Substitutions in a nanobody against a nucleoplasmin-like protein

The target was a nucleoplasmin-like domain-containing protein from Nyssaceae, possibly a single domain of it: MVFWGMEVQPGELSVCPMIRRGAKIYITQATLGDGPTEEKCILLCAGGRLRTPPIFLCSLPAGRKDSCPLNLEIDDEVIFSVAGERSIHISGFVRE

The starting binder was a 112-residue nanobody: EVQLVESGGGLVQAGGSLRLSCVASGITIKNNQMAWYRQPPGNERDWVATILLNVTFYADSVKGRFTVSRDNAKNTLYLQMNSLEPEDTATYYCWDQDNNIWGQGTLVTVSS

A model of the two together, with the target as the first chain:
Amino acid sequence: MVFWGMEVQPGELSVCPMIRRGAKIYITQATLGDGPTEEKCILLCAGGRLRTPPIFLCSLPAGRKDSCPLNLEIDDEVIFSVAGERSIHISGFVRE
Amino acid sequence: EVQLVESGGGLVQAGGSLRLSCVASGITIKNNQMAWYRQPPGNERDWVATILLNVTFYADSVKGRFTVSRDNAKNTLYLQMNSLEPEDTATYYCWDQDNNIWGQGTLVTVSS
């Protein structure tokens, strides 16, 4: 297994990087990035074809909950975004 | 009483523009996940756009042509529709996903 992570910037769409055919990304944690102590940030996810609305993955009220466990398996194009003023780092691993 | 009221629909020529409004009363929408949906004649209701705080998502079919926005002081959600096509003909609905409240809809007809 190889470590994988990306920083999702607030207010923009971040396309999950292309992985080679047959590999999957397993996302296990979201962690609030630096910024104002009392900011709440929401991690959102949508399919890359944008035919359905985005889904909440987790809400991180800064100063109360700065990280959240995830159990995502990604094998197709996915778009991430953060509602709020801070970035969210998502991390996990790649496995074939 | 809690309600969402859409307005701004009408008849427009292909290539034209319209701006739809959705005025909320009885609730405050600034922190809510708000969406626009549309129902073409004889078809199912389709997702158009979503806004939550500073993030917007658009269905691929309207990306680059439509813009969702919110005026918190007026408690109003907007949909700016540009470069309209006959395929955009539908009744457009505003939805507050947090409270699961729909508006009554406003009809948009795009003629060729």

The site was largely hydrophobic, with the target's Ile42, Leu44, Ala46, Phe56, Ser81 and Ala83 on strands, and its Leu13, Gly84 and the stretch from Leu50 to Pro54 in loops. The nanobody met it mainly through CDR2, along with Gln33 in CDR1 and the framework residues Trp47 and Asp60. Numbering runs sequentially along each chain, not by an antibody scheme.

Every structure here was predicted, and every verdict on binding was computed from those structures, not measured. Each mutant was built on the baseline, the best design up to that point, and compared with it.

The first mutant combined N54D in CDR2 with Q97Y and D98N in CDR3, and the modelled interaction got weaker. The binder's Asn54 had hydrogen-bonded to the backbone of the target's Gly84, while neither CDR3 residue had a steady contact. Aspartate lacks asparagine's donor group, which may have mattered, but the mutant had no reliable pose and the substitutions could not be judged separately.

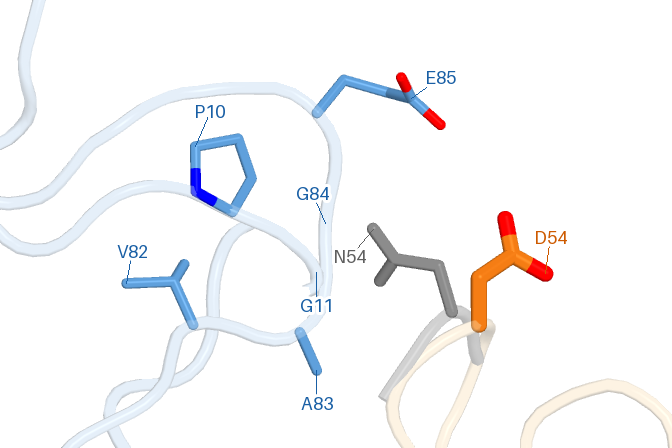
N54D overlaid on the earlier pose near the target's Ala83 and Gly84, with the old side chain gray, the new one orange and target residues blue. Throughout, dashed lines are the polar contacts of just the one model drawn; only those that persist from model to model count as bonds in the text.

With L52F, L53F and A59M, all in CDR2, the modelled interface deteriorated. The binder's Leu52 had rested against the target's Ile42, Leu44, Phe56 and Ala83, its Leu53 against Ala83, and its Ala59 had only grazed Leu50. Two neighboring rings may have crowded that patch, though the prediction was too uncertain to show it.

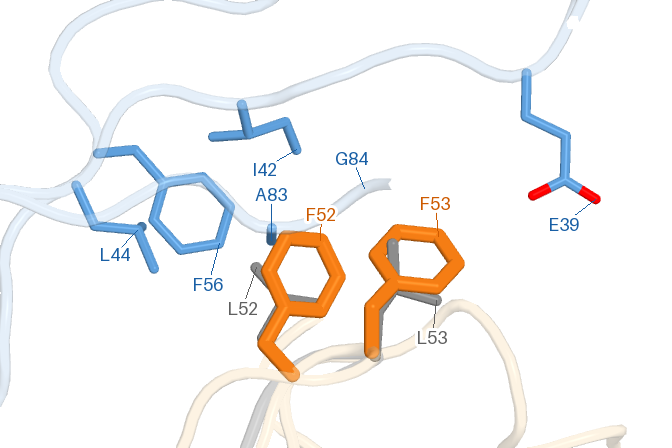
L52F and L53F beside the target's Ile42, Leu44, Phe56 and Ala83.

N54S on its own weakened the modelled interaction. No dependable pose emerged, but serine is shorter than asparagine and plausibly could not make the same hydrogen bond to the target's Gly84.

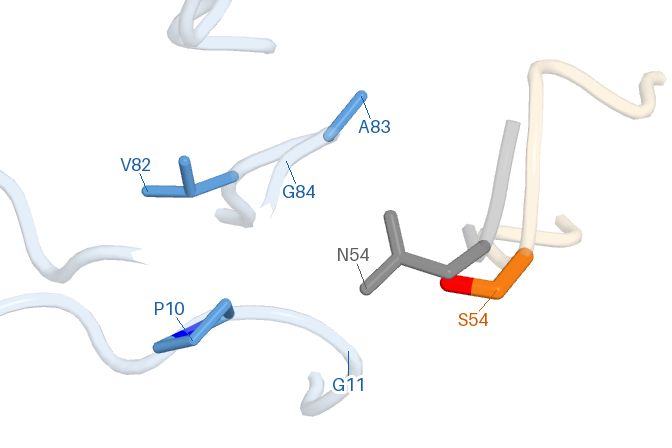
N54S near the target's Gly11, Ala83 and Gly84.

Next came L52K, F57K and Y58K in CDR2, and the modelled interface deteriorated. The binder's Phe57 had covered the target's Leu13, Leu44, Ala46, Pro54 and Ser81, whereas its Tyr58 only brushed Leu50. Burying lysine charges where Leu52 and Phe57 had sat would probably be costly, although this mutant could not be placed with confidence.

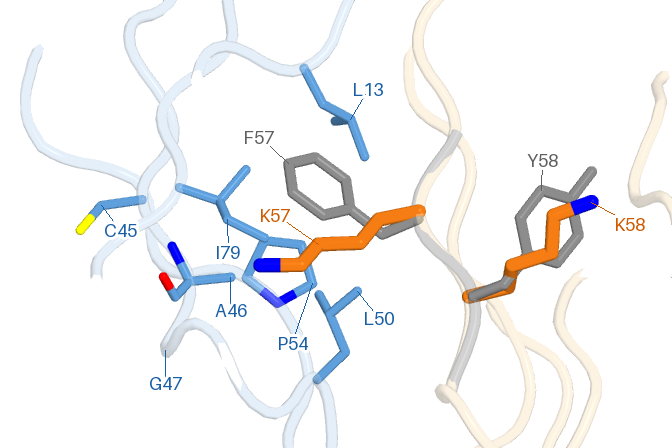
F57K and Y58K overlaid on the earlier pose, with the target's Leu13, Ala46, Leu50 and Pro54.

L52I, V55I and F57G together gave a weaker modelled interaction, again without a trustworthy pose. The isoleucines kept the hydrophobic character of the binder's Leu52 and of Val55, which had touched the target's Ala83. Glycine removed the ring at 57 entirely, making it a likely but unproven cause.

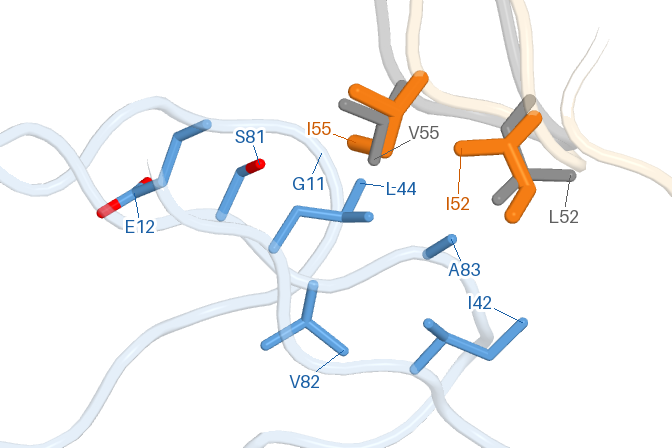
V55I and L52I among the target's Ile42, Leu44, Ser81 and Ala83.

When L52F, V55Y and F57L were combined, the modelled interface deteriorated. These substitutions added bulk at two binder positions facing the target's Ala83 and took it away at 57. The pose was uncertain, but the result suggested that shape mattered as well as hydrophobicity.

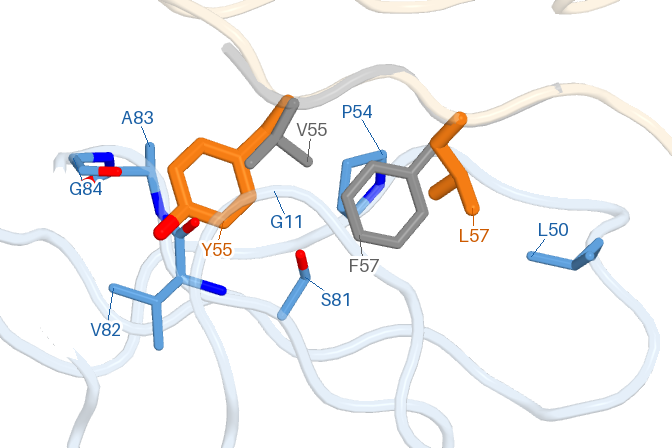
F57L and V55Y overlaid on the earlier pose, near the target's Pro54, Ser81 and Ala83.

A59R made the modelled interaction much stronger. Where alanine had hardly reached the target, the binder's Arg59 hydrogen-bonded to the backbone of the target's Arg51. The binder's Asp60 also gained packing and a salt bridge with that arginine. These gains apparently outweighed having two positive charges close together, and this mutant became the baseline.

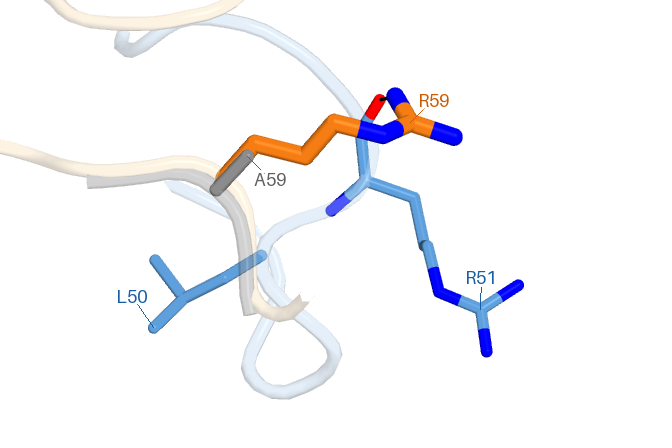
A59R next to the target's Leu50 and Arg51.

T56Y, in CDR2, left the modelled interface essentially unchanged. Threonine and tyrosine alike only skimmed the target's Leu13, so the ring seemed to have little to work with. The substitution was not kept.

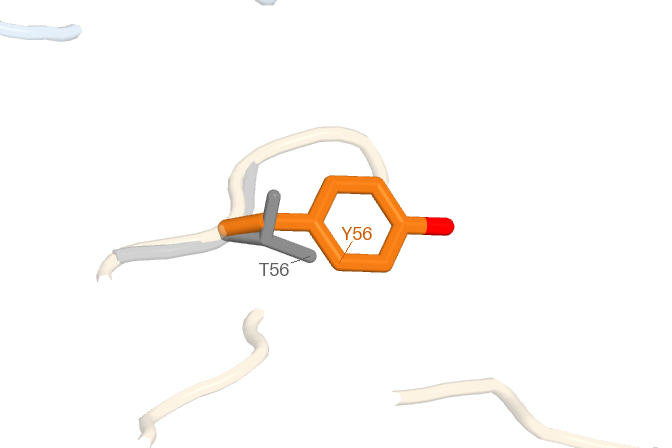
T56Y, with no target residue close enough to be drawn.

With F57L alone, the modelled interface deteriorated sharply. Leucine still touched the target's Leu13 and Pro54 but gave up Leu44, Ala46 and Ser81, and the binder's Asp60 stopped packing against the target's Arg51. The binder's Gln33 and Leu52 picked up contact with the target's Phe56, to little avail. Leucine appeared too small to span the surface that the flat ring had covered.

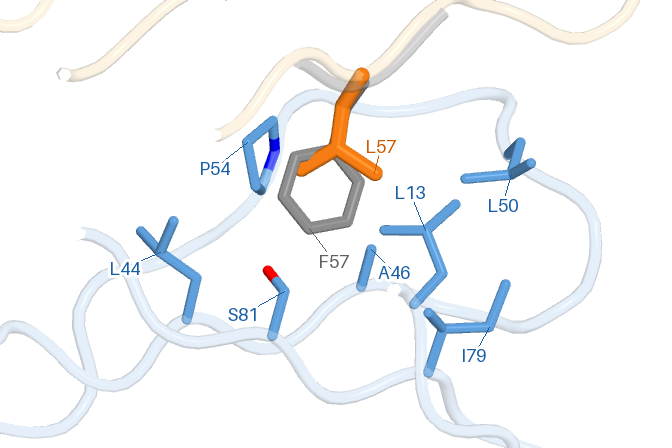
F57L amid the target's Leu13, Leu44, Ala46, Pro54 and Ser81.

T50Y, at the start of CDR2, improved the modelled interface. Threonine had touched only the target's Pro54, and tyrosine reached Leu44 as well. The binder's Trp47 lost contact with Pro54, while its Asp60 gained packing against the target's Leu50. Aromatic rings stack well on proline, and this one probably filled space that threonine had left open. Tyr50 joined Arg59 in the new baseline.

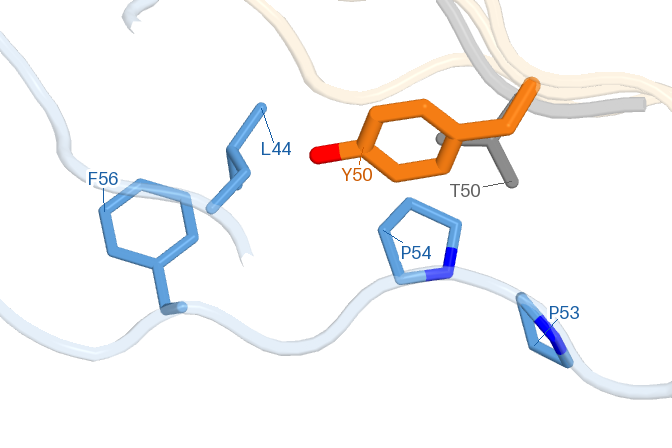
T50Y with the target's Leu44, Pro53, Pro54 and Phe56.

After Q33V in CDR1, the modelled interaction was much weaker. Valine still touched the target's Phe56, as glutamine had, but the binder's Leu52 and Val55 both lost the target's Leu44. Meanwhile the binder's Trp47 gained a hydrogen bond to the backbone of the target's Arg51, and its Tyr50 met Pro53. The shorter, branched side chain may have shifted how the nanobody sat.

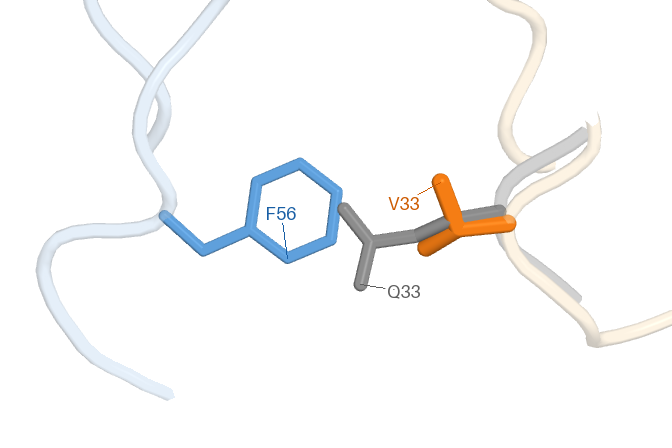
Q33V beside the target's Phe56.

Y50L caused a large deterioration in the modelled interface. Leucine kept the target's Pro54 but not Leu44, and the binder's Trp47 returned to Pro54. This resembled the arrangement with threonine, suggesting that a hydrophobic side chain without the ring's size and shape was not enough.

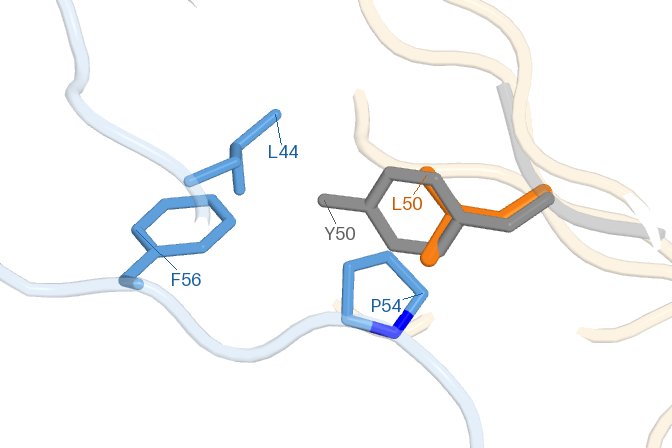
Y50L facing the target's Leu44, Pro54 and Phe56.

L53Q left the modelled interaction far weaker. Glutamine kept leucine's contact with the target's Ala83 and even added a hydrogen bond to the Gly84 backbone. However, the binder's Leu52 came away from the target's Ile42 and Leu44, and its Asp60 lost packing with Leu50. The new polar contact seemed a poor exchange for that packing.

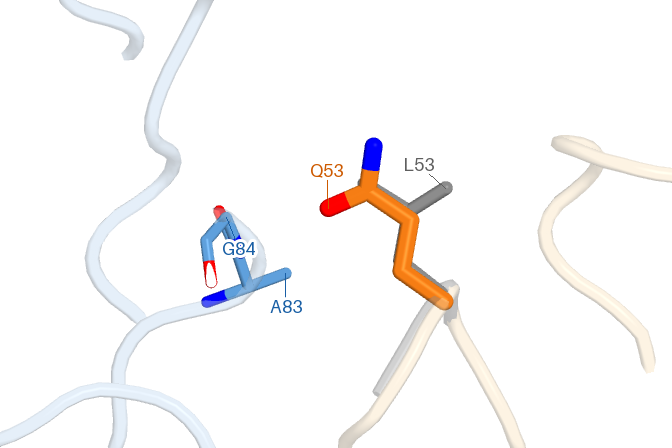
L53Q by the target's Ala83 and Gly84.

The next substitution was V55F, and the modelled interface deteriorated badly. In the baseline, the binder's Val55 nestled against the target's Leu44, Ser81 and Ala83. The mutant gave no convincing pose, so crowding by the ring was only an inference, though it fitted the earlier mutant carrying tyrosine here.

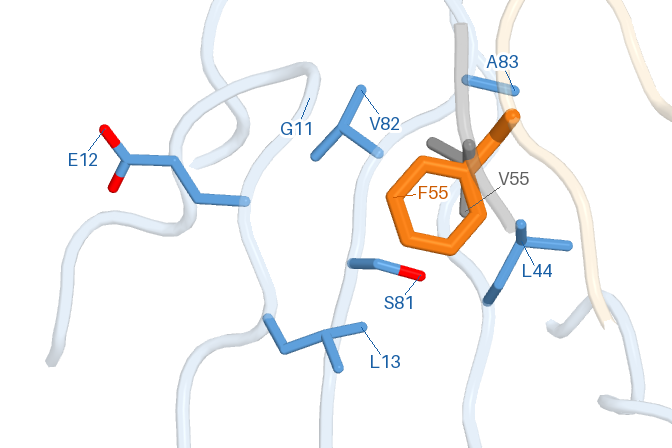
V55F near the target's Leu44, Ser81 and Ala83.

Y50S weakened the modelled interaction greatly. Like leucine, serine touched only the target's Pro54, and the binder's Trp47 regained that proline. A small side chain with a hydroxyl could not stand in for tyrosine, again pointing to the ring.

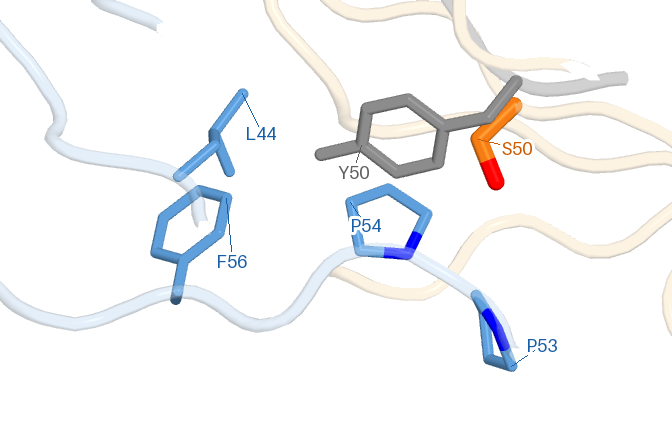
Y50S opposite the target's Leu44, Pro53, Pro54 and Phe56.

With T56V and R59A in CDR2 and N100K in CDR3, the modelled interaction got stronger. The binder's Val56 only skimmed the target's Leu13, Ala59 grazed Leu50, and Lys100 had no steady contact, just like the asparagine it replaced. Removing Arg59 ended its proximity to the like-charged Arg51 of the target. Elsewhere, the binder's Trp47 gained the target's Leu50, Tyr50 gained Pro53 and Phe57 gained Ile79. On the other side of the ledger, the binder's Leu52 lost Ile42, and Asp60 lost its packing with Leu50 and its salt bridge to Arg51. The contacts did not reveal which substitution helped, and all three entered the baseline.

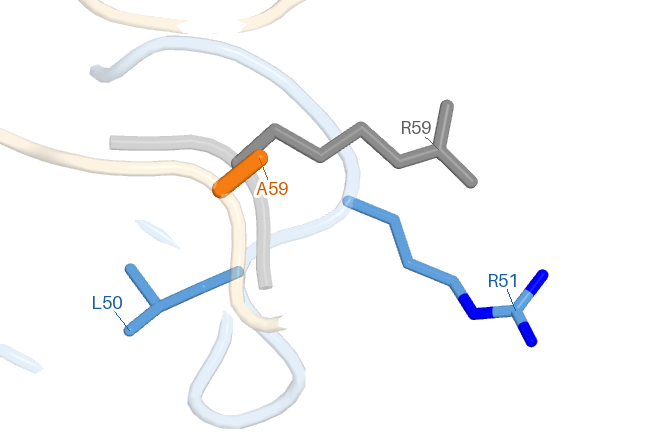
R59A alongside the target's Leu50 and Arg51.

F57L was then tried on this baseline, and the modelled interface deteriorated. Leucine again held only the target's Leu13 and Pro54, giving up Leu44, Ala46, Ile79 and Ser81. The ring's breadth appeared to matter in both backgrounds, and Phe57 stayed.

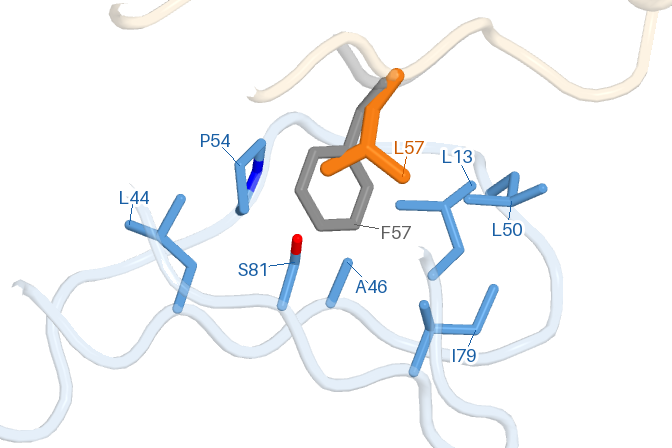
F57L with the target's Leu13, Leu44, Ala46, Pro54, Ile79 and Ser81.

The best design overall carried T50Y, T56V and N100K, with position 59 back at alanine. Its modelled interaction was much stronger than that of the starting nanobody, and its interface was predicted with confidence.

Its sequence was: EVQLVESGGGLVQAGGSLRLSCVASGITIKNNQMAWYRQPPGNERDWVAYILLNVVFYADSVKGRFTVSRDNAKNTLYLQMNSLEPEDTATYYCWDQDNKIWGQGTLVTVSS

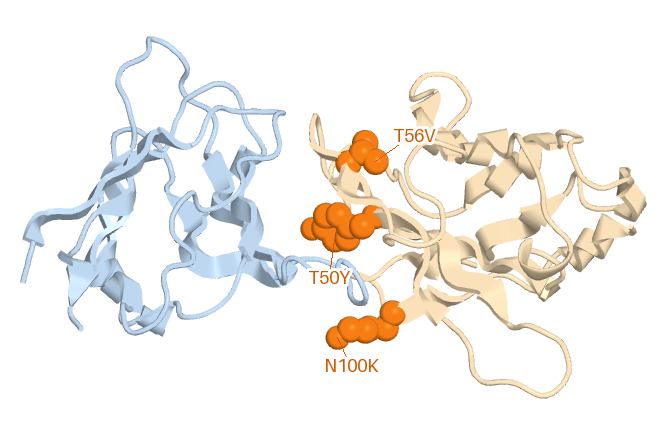
The whole final complex, with the target pale blue, the binder pale orange and the side chains that differ from the start as orange spheres.

For this target, the predictions favored a mostly hydrophobic CDR2 with aromatic rings at two positions. The binder's Phe57 spread across the target's Leu13, Leu44, Ala46, Pro54, Ile79 and Ser81, and its Tyr50 ended up against Pro53 and Pro54. Around the target's Ala83 they favored aliphatic side chains, namely Leu52, Leu53 and a compact Val55, although position 52 was never changed alone. The binder's Asn54 supplied a hydrogen bond to the Gly84 backbone, and its Gln33 rested on the target's Phe56.

The framework contributed too, with the binder's Trp47 lying along the target's Leu50 to Pro53 and its Asp60 making a backbone hydrogen bond to Leu50, though neither was varied. Binder position 56 seemed tolerant, and arginine at 59 helped in one background but was absent from the best design. The predictions argued against smaller side chains at binder positions 50 and 57, a ring at 55, glutamine at 53, serine at 54 and valine at 33, and, less directly, against lysines on the hydrophobic face.